Sixteen Substitutions at an Antibody Interface with a Ribonuclease P Protein

The target is the protein component of ribonuclease P from a member of the Ilumatobacteraceae, part of an enzyme that trims precursor transfer RNAs. The chain shown may be only one domain of it.

Target sequence: MIWRIRERDAFARLAREGSRIRTSSLWCTYLPDPGAEPPRLAFAIGRAVGPAVTRNRVRRRLRALLSTGVEPPPGWYLIGARPGVTELTFDQLRVELIALLAKIPSNSRTR

The binder is an antibody Fv, a heavy-chain variable domain (VH) paired with a light-chain variable domain (VL). Residues are numbered sequentially along each chain as shown, not by an antibody numbering scheme.

Starting design: VH: QVQLQESGPGLVEPSGTLSLTCAVSGGSISDIARYTWVRQTPGTGLEWIGEIVDSGTTYYNPSLKSRVTISVDKSKNQFSLKLSSVIAADTAAYYCARLVIGDPPGEYWGQGTLVTVSS VL: DIQMTQSPSSLSASVGDRVSITCRASQNIDNKLNWYQQKPGKAPKLLINAASNLESGVPSRVSGSGSGTDFTLTISSLQSEDFATYYCQQTTGGTTTFGQGTKVEIK

Predicted complex (target, then binder):
């Protein structure tokens, strides 16, 4: 289960304290937080990816994957994509998202 | 491509105010970002001065906090540093930096500017 | 305030060498450590965020490891463009501090 980021100061905290990870077509800025259960997410799909219809399709595909068992640990997540993401099949996108989230340390509970 | 450029006087008299501006080009200051000032003194390493985040909240190095002000002017796409009551030890190269968490994410630095405190 | 201690202060190496630089924090900072490279007359360049995450455009011969208080930057096969000064930076909340730097020089 994942939730939308609704807190305005969350983006400031991500900018100040967030860690950055990437794959060839995806990137993520994240901040671990045991109190952010379920995980809170936002998407940053810029105009370089394509027109609004294309960007919304990318968001829908990522939401579908994140809601069906590709879920990050508790925390705050800003997930974005590079233009090449539009060339991926759904299964290729799943593989990239799993590889992206695997870079998040599972034992970052000591703060 | 986002670029940062420092500007301001290269020479400041003792007890005066060091005042620098960082102009941001190729992006908007309204992007979600962190705006940072760092200095490097001759013969020493890097020293964080402080930063301002998009909420307007400032964070300062405790050793400089009483003398430092960082601000953003969104209409000019600029952020600024003021350091008051300067002494010879404030002679340094001053860098501005911006971490963007929008699209694409990245950390961008100005080329630096030398400020000398001398009578 | 968190002290960051780098070692060594300088080292001499040849192209092709494996080099390691360590950074020790005075208290637990989890993985909240960055590594920077700086060449003379240039701004610092961020290489690694959160102890081990390579920034875009950083060659794979550069790696970071560690957590807690002890961190290592490793260059597996030194190239001519790697001769520079390297800094660690802690990024835990409140304030941030840099290590004193490690100069990597050509032998």
């Amino acid at each position: 289960m994942i939730w939308r980021i609704r807190e305005r100061d969350a983006f400031a905290r991500l900018a100040r304290e967030g860690s950055r990870i990437r794959t060839s077509s995806l990137w993520c800025t994240y901040l671990p937080d045991p109190g952010a259960e379920p995980p809170r997410l936002a998407f940053a799909i810029g105009r370089a990816v394509g027109p609004a219809v294309t960007r919304n399709r990318v968001r829908r595909r990522l939401r579908a994957l994140l809601s069906t068992g590709v879920e990050p640990p508790p925390g705050w997540y800003l997930i974005g994509a590079r233009p090449g993401v539009t060339e991926l099949t759904f299964d290729q996108l799943r593989v990239e998202l799993i590889a992206l989230l695997a870079k998040i340390p599972s034992n970052s509970r000591t703060r | 491509q986002v670029q940062l450029q420092e500007s301001g006087p290269g020479l400041v008299e003792p007890s005066g105010t060091l005042s620098l501006t960082c102009a941001v080009s190729g992006g908007s200051i309204s992007d979600i970002a962190r705006y940072t000032w760092v200095r490097q003194t001759p013969g020493t390493g890097l020293e964080w001065i402080g930063e301002i985040v998009d909420s307007g909240t400032t964070y300062y190095n405790p050793s400089l906090k009483s003398r430092v002000t960082i601000s953003v002017d969104k209409s000019k796409n600029q952020f600024s540093l003021k350091l008051s009551s300067v002494i010879a030890a404030d002679t340094a190269a001053y860098y501005c930096a911006r971490l963007v968490i929008g699209d694409p994410p990245g950390e961008y630095w100005g080329q630096g500017t030398l400020v000398t405190v001398s009578s | 305030d968190i002290q960051m201690t780098q070692s060594p202060s300088s080292l001499s190496a040849s192209v092709g060498d494996r080099v390691s630089i360590t950074c020790r924090a005075s208290q637990n900072i989890d993985n909240k450590l960055n590594w920077y490279q700086q060449k003379p007359g240039k701004a610092p360049k961020l290489l690694i965020n959160a102890a081990s995450n390579l920034e875009s455009g950083v060659p794979s011969r550069v790696s970071g490891s560690g957590s807690g208080t002890d961190f290592t930057l490793t260059i597996s096969s030194l190239q001519s463009e790697d001769f520079a000064t390297y800094y660690c930076q802690q990024t835990t909340g409140g304030t941030t501090t840099f290590g004193q730097g490690t100069k990597v020089e050509i032998k």

The structures and the binding outcomes described here all come from computation; nothing was measured, so each outcome is a prediction.

In the starting model, both chains met a face of the target rich in arginine. VH supplied the greasy contacts. I101, in CDR-H3, lay against target residues L14, A15, T29 and L78, while I32 in CDR-H1 touched F11 and P105 in CDR-H3 touched W27. VH E51, in CDR-H2, formed a salt bridge with target R16. VL worked mostly through polar groups around target R20, a strand residue: the side chains of N49 and N53 hydrogen-bonded to its backbone, and E55 formed a salt bridge with it. This design was the first parent sequence, and each variant below was compared with the best design at that point.

The first variant carried VL N53V, a change in CDR-L2. It ranked far worse, and the parent sequence was kept. The N53 side chain had hydrogen-bonded to the backbone of target R20. V53 had only slight contact with R20, I21 and R22, although VL K32 gained a hydrogen bond to the backbone of target E17. Valine has no polar side-chain group to replace the lost bond, which probably accounts for much of the drop.

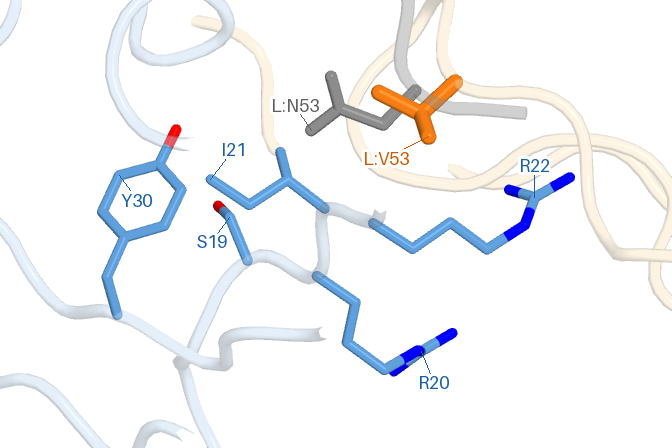
VL N53V, with the old side chain in gray, the new one in orange and target residues S19, R20, I21, R22 and Y30 in blue. These views use one predicted model apiece and draw its polar contacts as dashes; the description keeps to bonds found in a majority of the models.

The next variant tested VL N49I, at a framework position that touches the target directly. Predicted binding was far weaker, so the parent sequence stayed. N49 had both packed against target R20 and hydrogen-bonded to its backbone. The model did not place I49 with confidence, so its new contacts cannot be read. What is certain is that an isoleucine side chain cannot form that hydrogen bond, and this is a likely part of the loss.

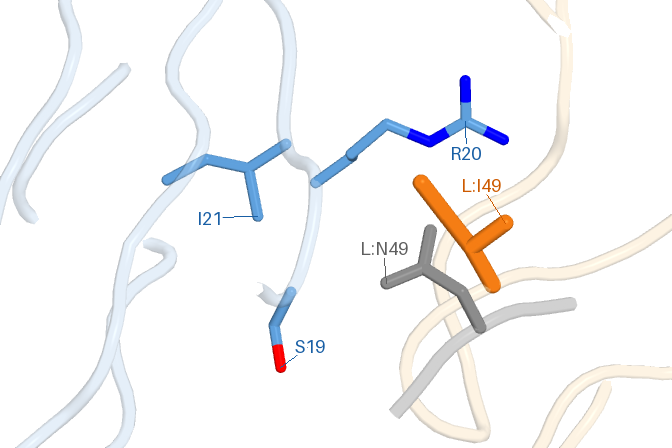
VL N49I beside target residues S19, R20 and I21.

VL E55Y altered another CDR-L2 residue. This variant was predicted to bind far worse and was not carried forward. E55 had paired its negative charge with target R20 and had also made a backbone hydrogen bond to R22. Y55 held no lasting contact with the target, and the whole binder shifted. VH L99 left R20, VH P105 left W27, and VH R34 came near the like charge of R16. A new salt bridge between VH D103 and target R22 did not make up the difference. Tyrosine is neutral and cannot replace glutamate's charge, though the shift makes it hard to isolate that effect.

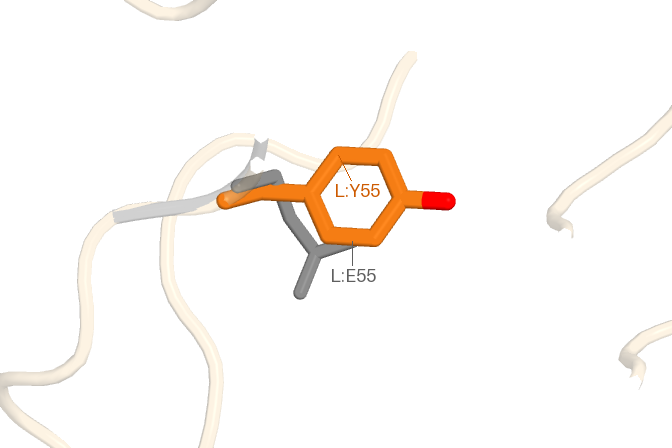
VL E55Y, with the old binder laid onto the new pose; no target residue is close enough to be drawn.

In CDR-L3, the change was VL G93Q. It ranked about the same as the parent sequence, which was retained. G93 had made only marginal contact with target R16. Q93 packed against target E17 and hydrogen-bonded to it. The longer polar side chain did find a partner, but the extra contact seems to have been worth little here.

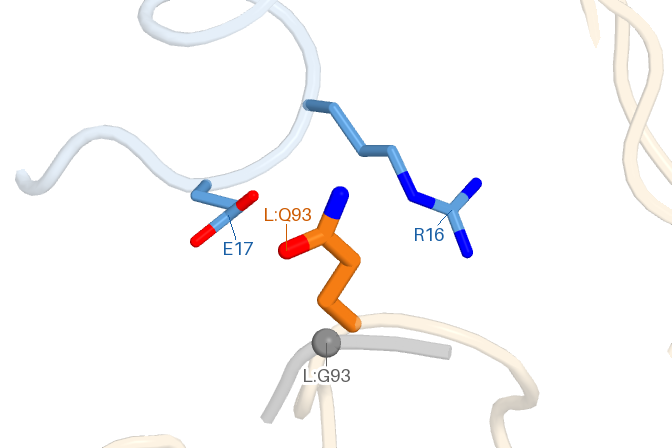
VL G93Q near target residues R16 and E17.

VL N53K returned to the CDR-L2 asparagine, this time with a long, positively charged side chain. The change was expected to hurt binding badly, and the parent sequence was kept. The bond from N53 to the backbone of target R20 disappeared. K53 instead packed on I21 and hydrogen-bonded to the backbone of K103, while VL K32 and G93 gained bonds to E17 and R16. Valine and lysine differ greatly, yet both lost the bond to R20, so that bond is the likeliest common cause.

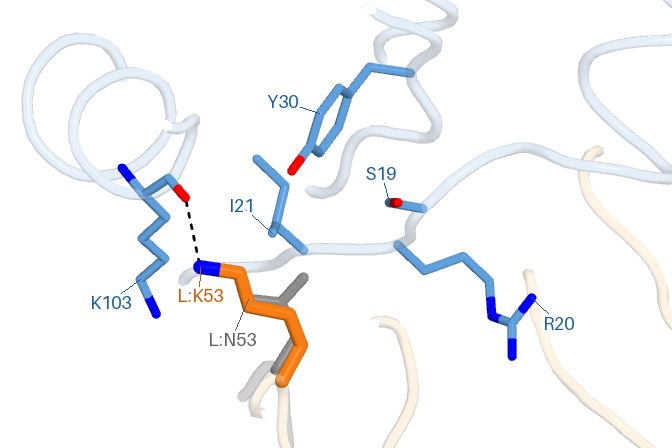
VL N53K with target residues S19, R20, I21, Y30 and K103.

VH I101F changed the isoleucine at the center of the CDR-H3 contacts. The variant ranked far worse and was set aside. I101 had packed on target L14, A15, T29 and L78. The model gave no reliable placement for F101. Phenylalanine is also hydrophobic, so greasiness alone was not enough; its larger, aromatic side chain may not suit the space that isoleucine filled.

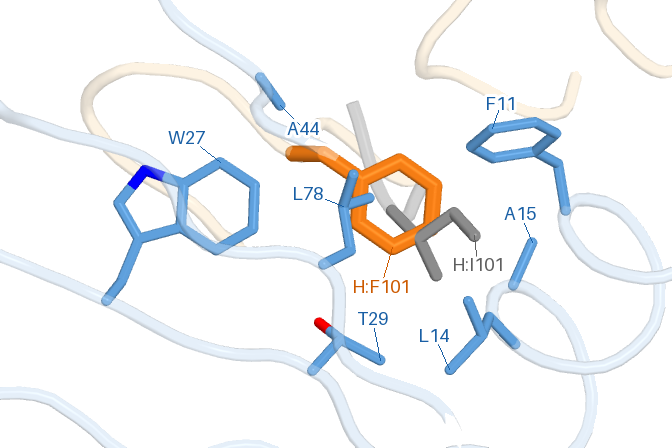
VH I101F among target residues F11, L14, A15, W27, T29, A44 and L78.

In CDR-H2, VH E51F replaced an acid with an aromatic residue. Predicted binding was weaker, and the parent sequence stayed in place. The salt bridge from E51 to target R16 gave way to packing of F51 on the same arginine. VH I101 gained a backbone hydrogen bond to T29, while VL G94 lost its own to R16. An aromatic ring can rest against arginine, but it carries no charge to pair with it, which may be why the exchange was unfavorable.

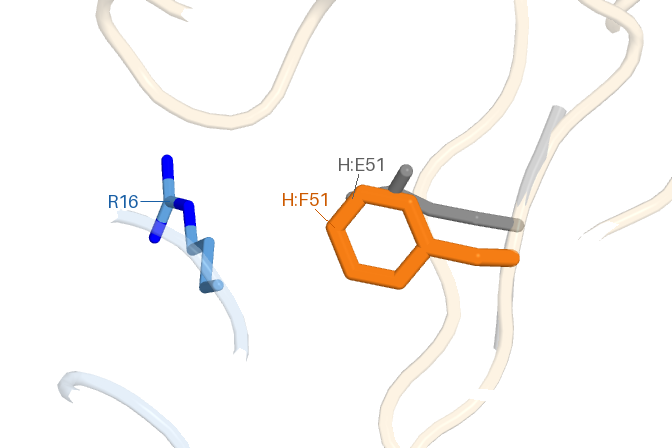
VH E51F at target residue R16.

VH Y35D put an acid in place of a tyrosine in CDR-H1. This variant ranked better and became the new parent sequence. Neither Y35 nor D35 kept a steady contact with the target, so the contacts do not explain the gain.

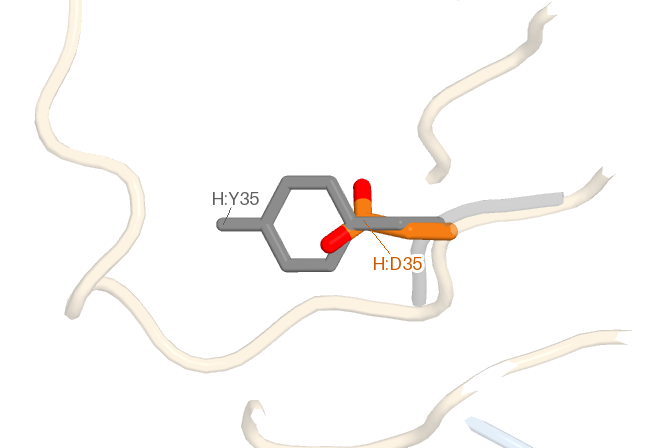
VH Y35D; no target residue is close enough to be drawn.

With D35 in place, VL E55L tested the CDR-L2 glutamate again. The variant was predicted to bind far worse, so the new parent sequence was kept. E55 had held its salt bridge with target R20, whereas L55 made no stable contact. Elsewhere, VH R34 lost a hydrogen bond to the backbone of R16 and sat near that residue's like charge. VL N49 gained a bond to the backbone of G18, and VL K32 packed on E17. Neither tyrosine nor leucine could supply the negative charge, and both variants fell far behind, which suggests that the charge matters here.

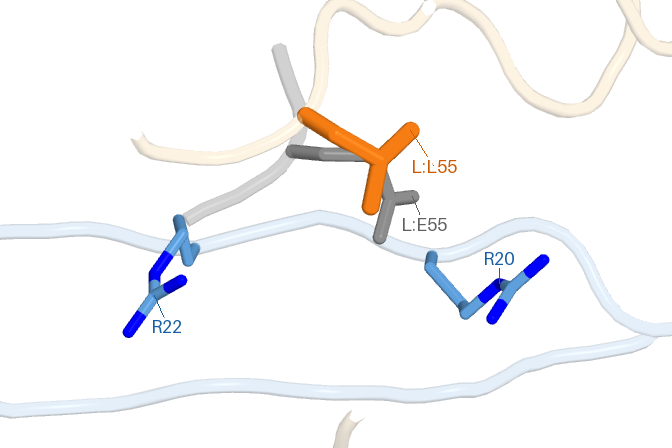
VL E55L near target residues R20 and R22.

VL S56Q lengthened a polar side chain next door in CDR-L2. It made almost no difference to the ranking, and the parent sequence did not change. S56 had only grazed target R22. Q56 packed on R22 and hydrogen-bonded to R82, but, as with VL G93Q, a new polar contact brought no clear predicted benefit.

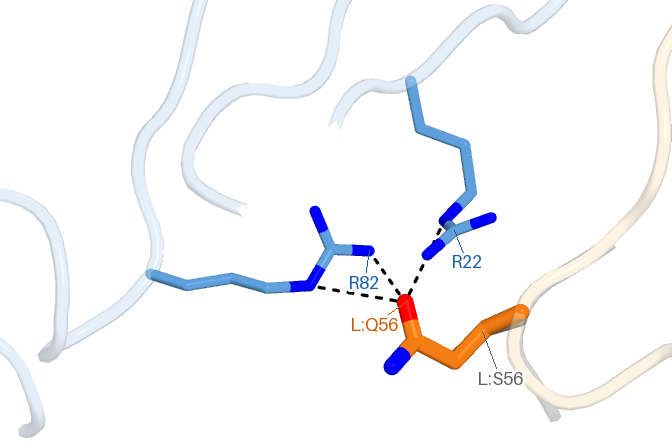
VL S56Q with target residues R22 and R82.

VH G102F, in CDR-H3, gave a bare glycine a large aromatic side chain. The change was predicted to strengthen binding, and the variant became the parent sequence, now carrying Y35D + G102F. G102 had come only marginally near target W27 and A44. F102 packed on F11 and L78, two hydrophobic residues, and this added greasy contact is a reasonable explanation for the gain.

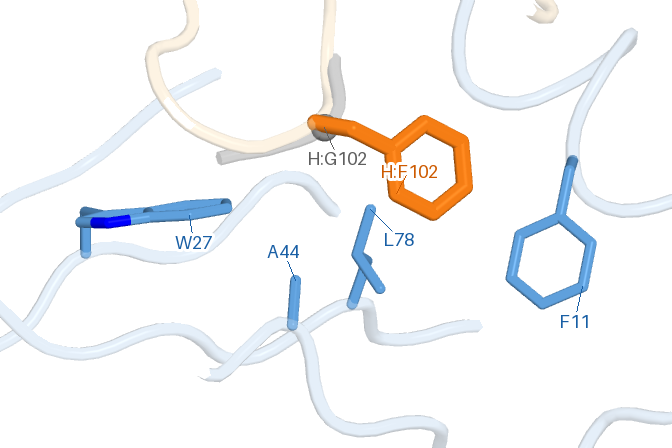
VH G102F among target residues F11, W27, A44 and L78.

VL G94A made the smallest possible addition to a CDR-L3 glycine. The variant ranked level with the parent sequence, which was kept. G94 had made a backbone hydrogen bond to target R16, and A94 made the same one. Since the side chain takes no part in that bond, an added methyl group could plausibly be tolerated.

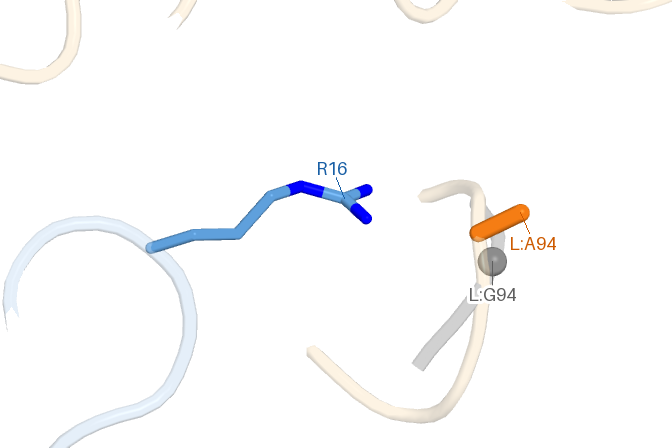
VL G94A beside target residue R16.

VH F102P replaced the newly introduced phenylalanine with proline. It ranked worse, so F102 was retained. The packing of F102 on target F11 and L78 was lost, and P102 had only faint contact with A44. VH D54 also stopped packing on R8. Proline is hydrophobic but smaller and not aromatic, and it probably could not cover the same surface.

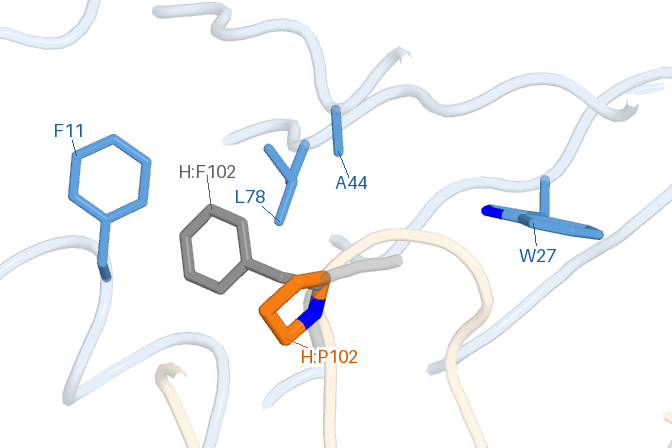
VH F102P with target residues F11, W27, A44 and L78.

VH R34K kept the positive charge in CDR-H1 but changed the group that carries it. The variant was predicted to bind worse, and the parent sequence stood. R34 had packed on target R16 and hydrogen-bonded to its backbone; K34 kept only the packing. Contacts with R8 from VH S30, I32 and D54 were also lost, while F102 gained packing on A44 and VL A50 on S19. Because the charge was unchanged, charge alone cannot account for the result, and the missing hydrogen bond is a likely contributor.

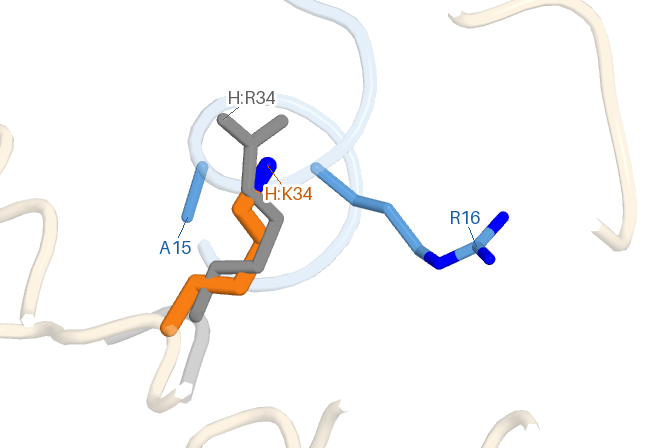
VH R34K near target residues A15 and R16.

VL L54R exchanged a greasy CDR-L2 residue for a charged one. Predicted binding was about the same, and the parent sequence was unchanged. L54 and R54 both had only passing contact with target R22, which fits the small effect.

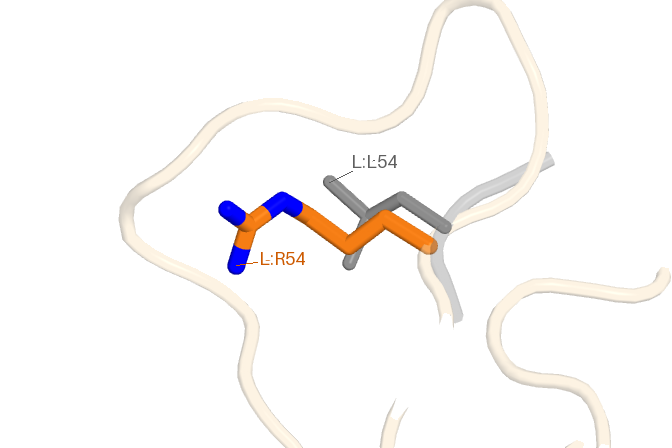
VL L54R; no target residue is close enough to be drawn.

VH I101Y brought a second aromatic residue to the central CDR-H3 position. This variant ranked far worse and was not adopted. In the parent sequence, I101 packed on target L14, A15 and L78. Y101, like F101 before it, could not be placed with confidence. Both larger aromatic residues fared badly, which is consistent with a site that suits isoleucine's size and shape, though the uncertain models leave the cause open.

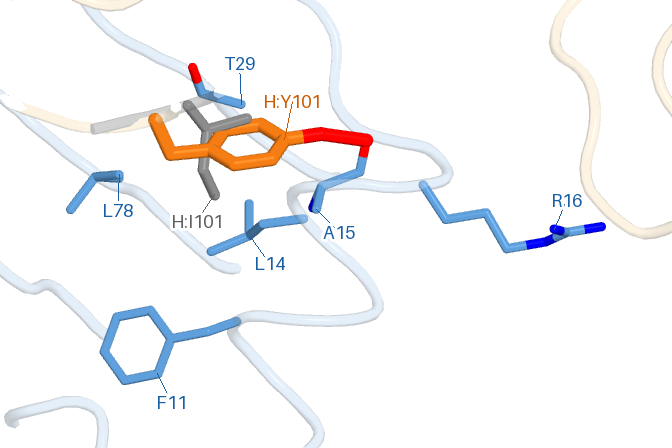
VH I101Y among target residues F11, L14, A15, R16, T29 and L78.

The best design was therefore the parent sequence carrying VH Y35D + G102F. It ranked far better than the starting design, and its modeled interface was confident.

Best design: VH: QVQLQESGPGLVEPSGTLSLTCAVSGGSISDIARDTWVRQTPGTGLEWIGEIVDSGTTYYNPSLKSRVTISVDKSKNQFSLKLSSVIAADTAAYYCARLVIFDPPGEYWGQGTLVTVSS VL: DIQMTQSPSSLSASVGDRVSITCRASQNIDNKLNWYQQKPGKAPKLLINAASNLESGVPSRVSGSGSGTDFTLTISSLQSEDFATYYCQQTTGGTTTFGQGTKVEIK

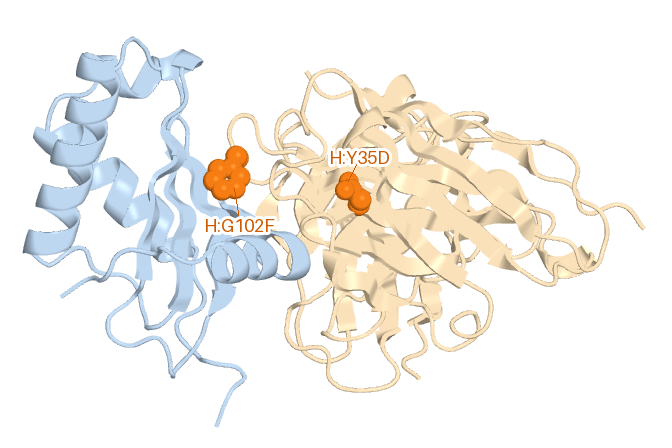
The whole complex, with the target in pale blue, the binder in pale orange and the side chains that differ from the start as orange spheres.

The predictions favor a binder that meets this target in two ways. Around the arginines, it needs acids and well-placed hydrogen bonds. VL E55 should stay acidic to pair with target R20, since tyrosine and leucine both ranked far worse. VH E51 plays a similar part at R16, where phenylalanine was a poorer substitute. VL N49 and N53 reach the backbone of R20 through their side chains, and no replacement tried at either position kept that bond or the ranking. At VH 34, arginine was favored over lysine, so a positive charge by itself was not sufficient.

Against the hydrophobic patch formed by target F11, L14, A15 and L78, the binder needs greasy side chains of the right size. Isoleucine was favored at VH 101, and phenylalanine and tyrosine should be avoided there. One position along, at VH 102, the preference was for phenylalanine over both glycine and proline. Bulk is thus useful only where there is room for it.

Other positions were more forgiving. The single changes tried at VL 54, 56, 93 and 94 hardly altered the ranking, even where they added contacts, so a new hydrogen bond is not a reliable sign of better predicted binding. Aspartate was favored over tyrosine at VH 35 for reasons the contacts do not reveal. The best model also shows VH D54 in a salt bridge with target R8, and VH V53, Y59, L99 and P105 packing on the target, but none of these residues was varied, so their importance remains untested.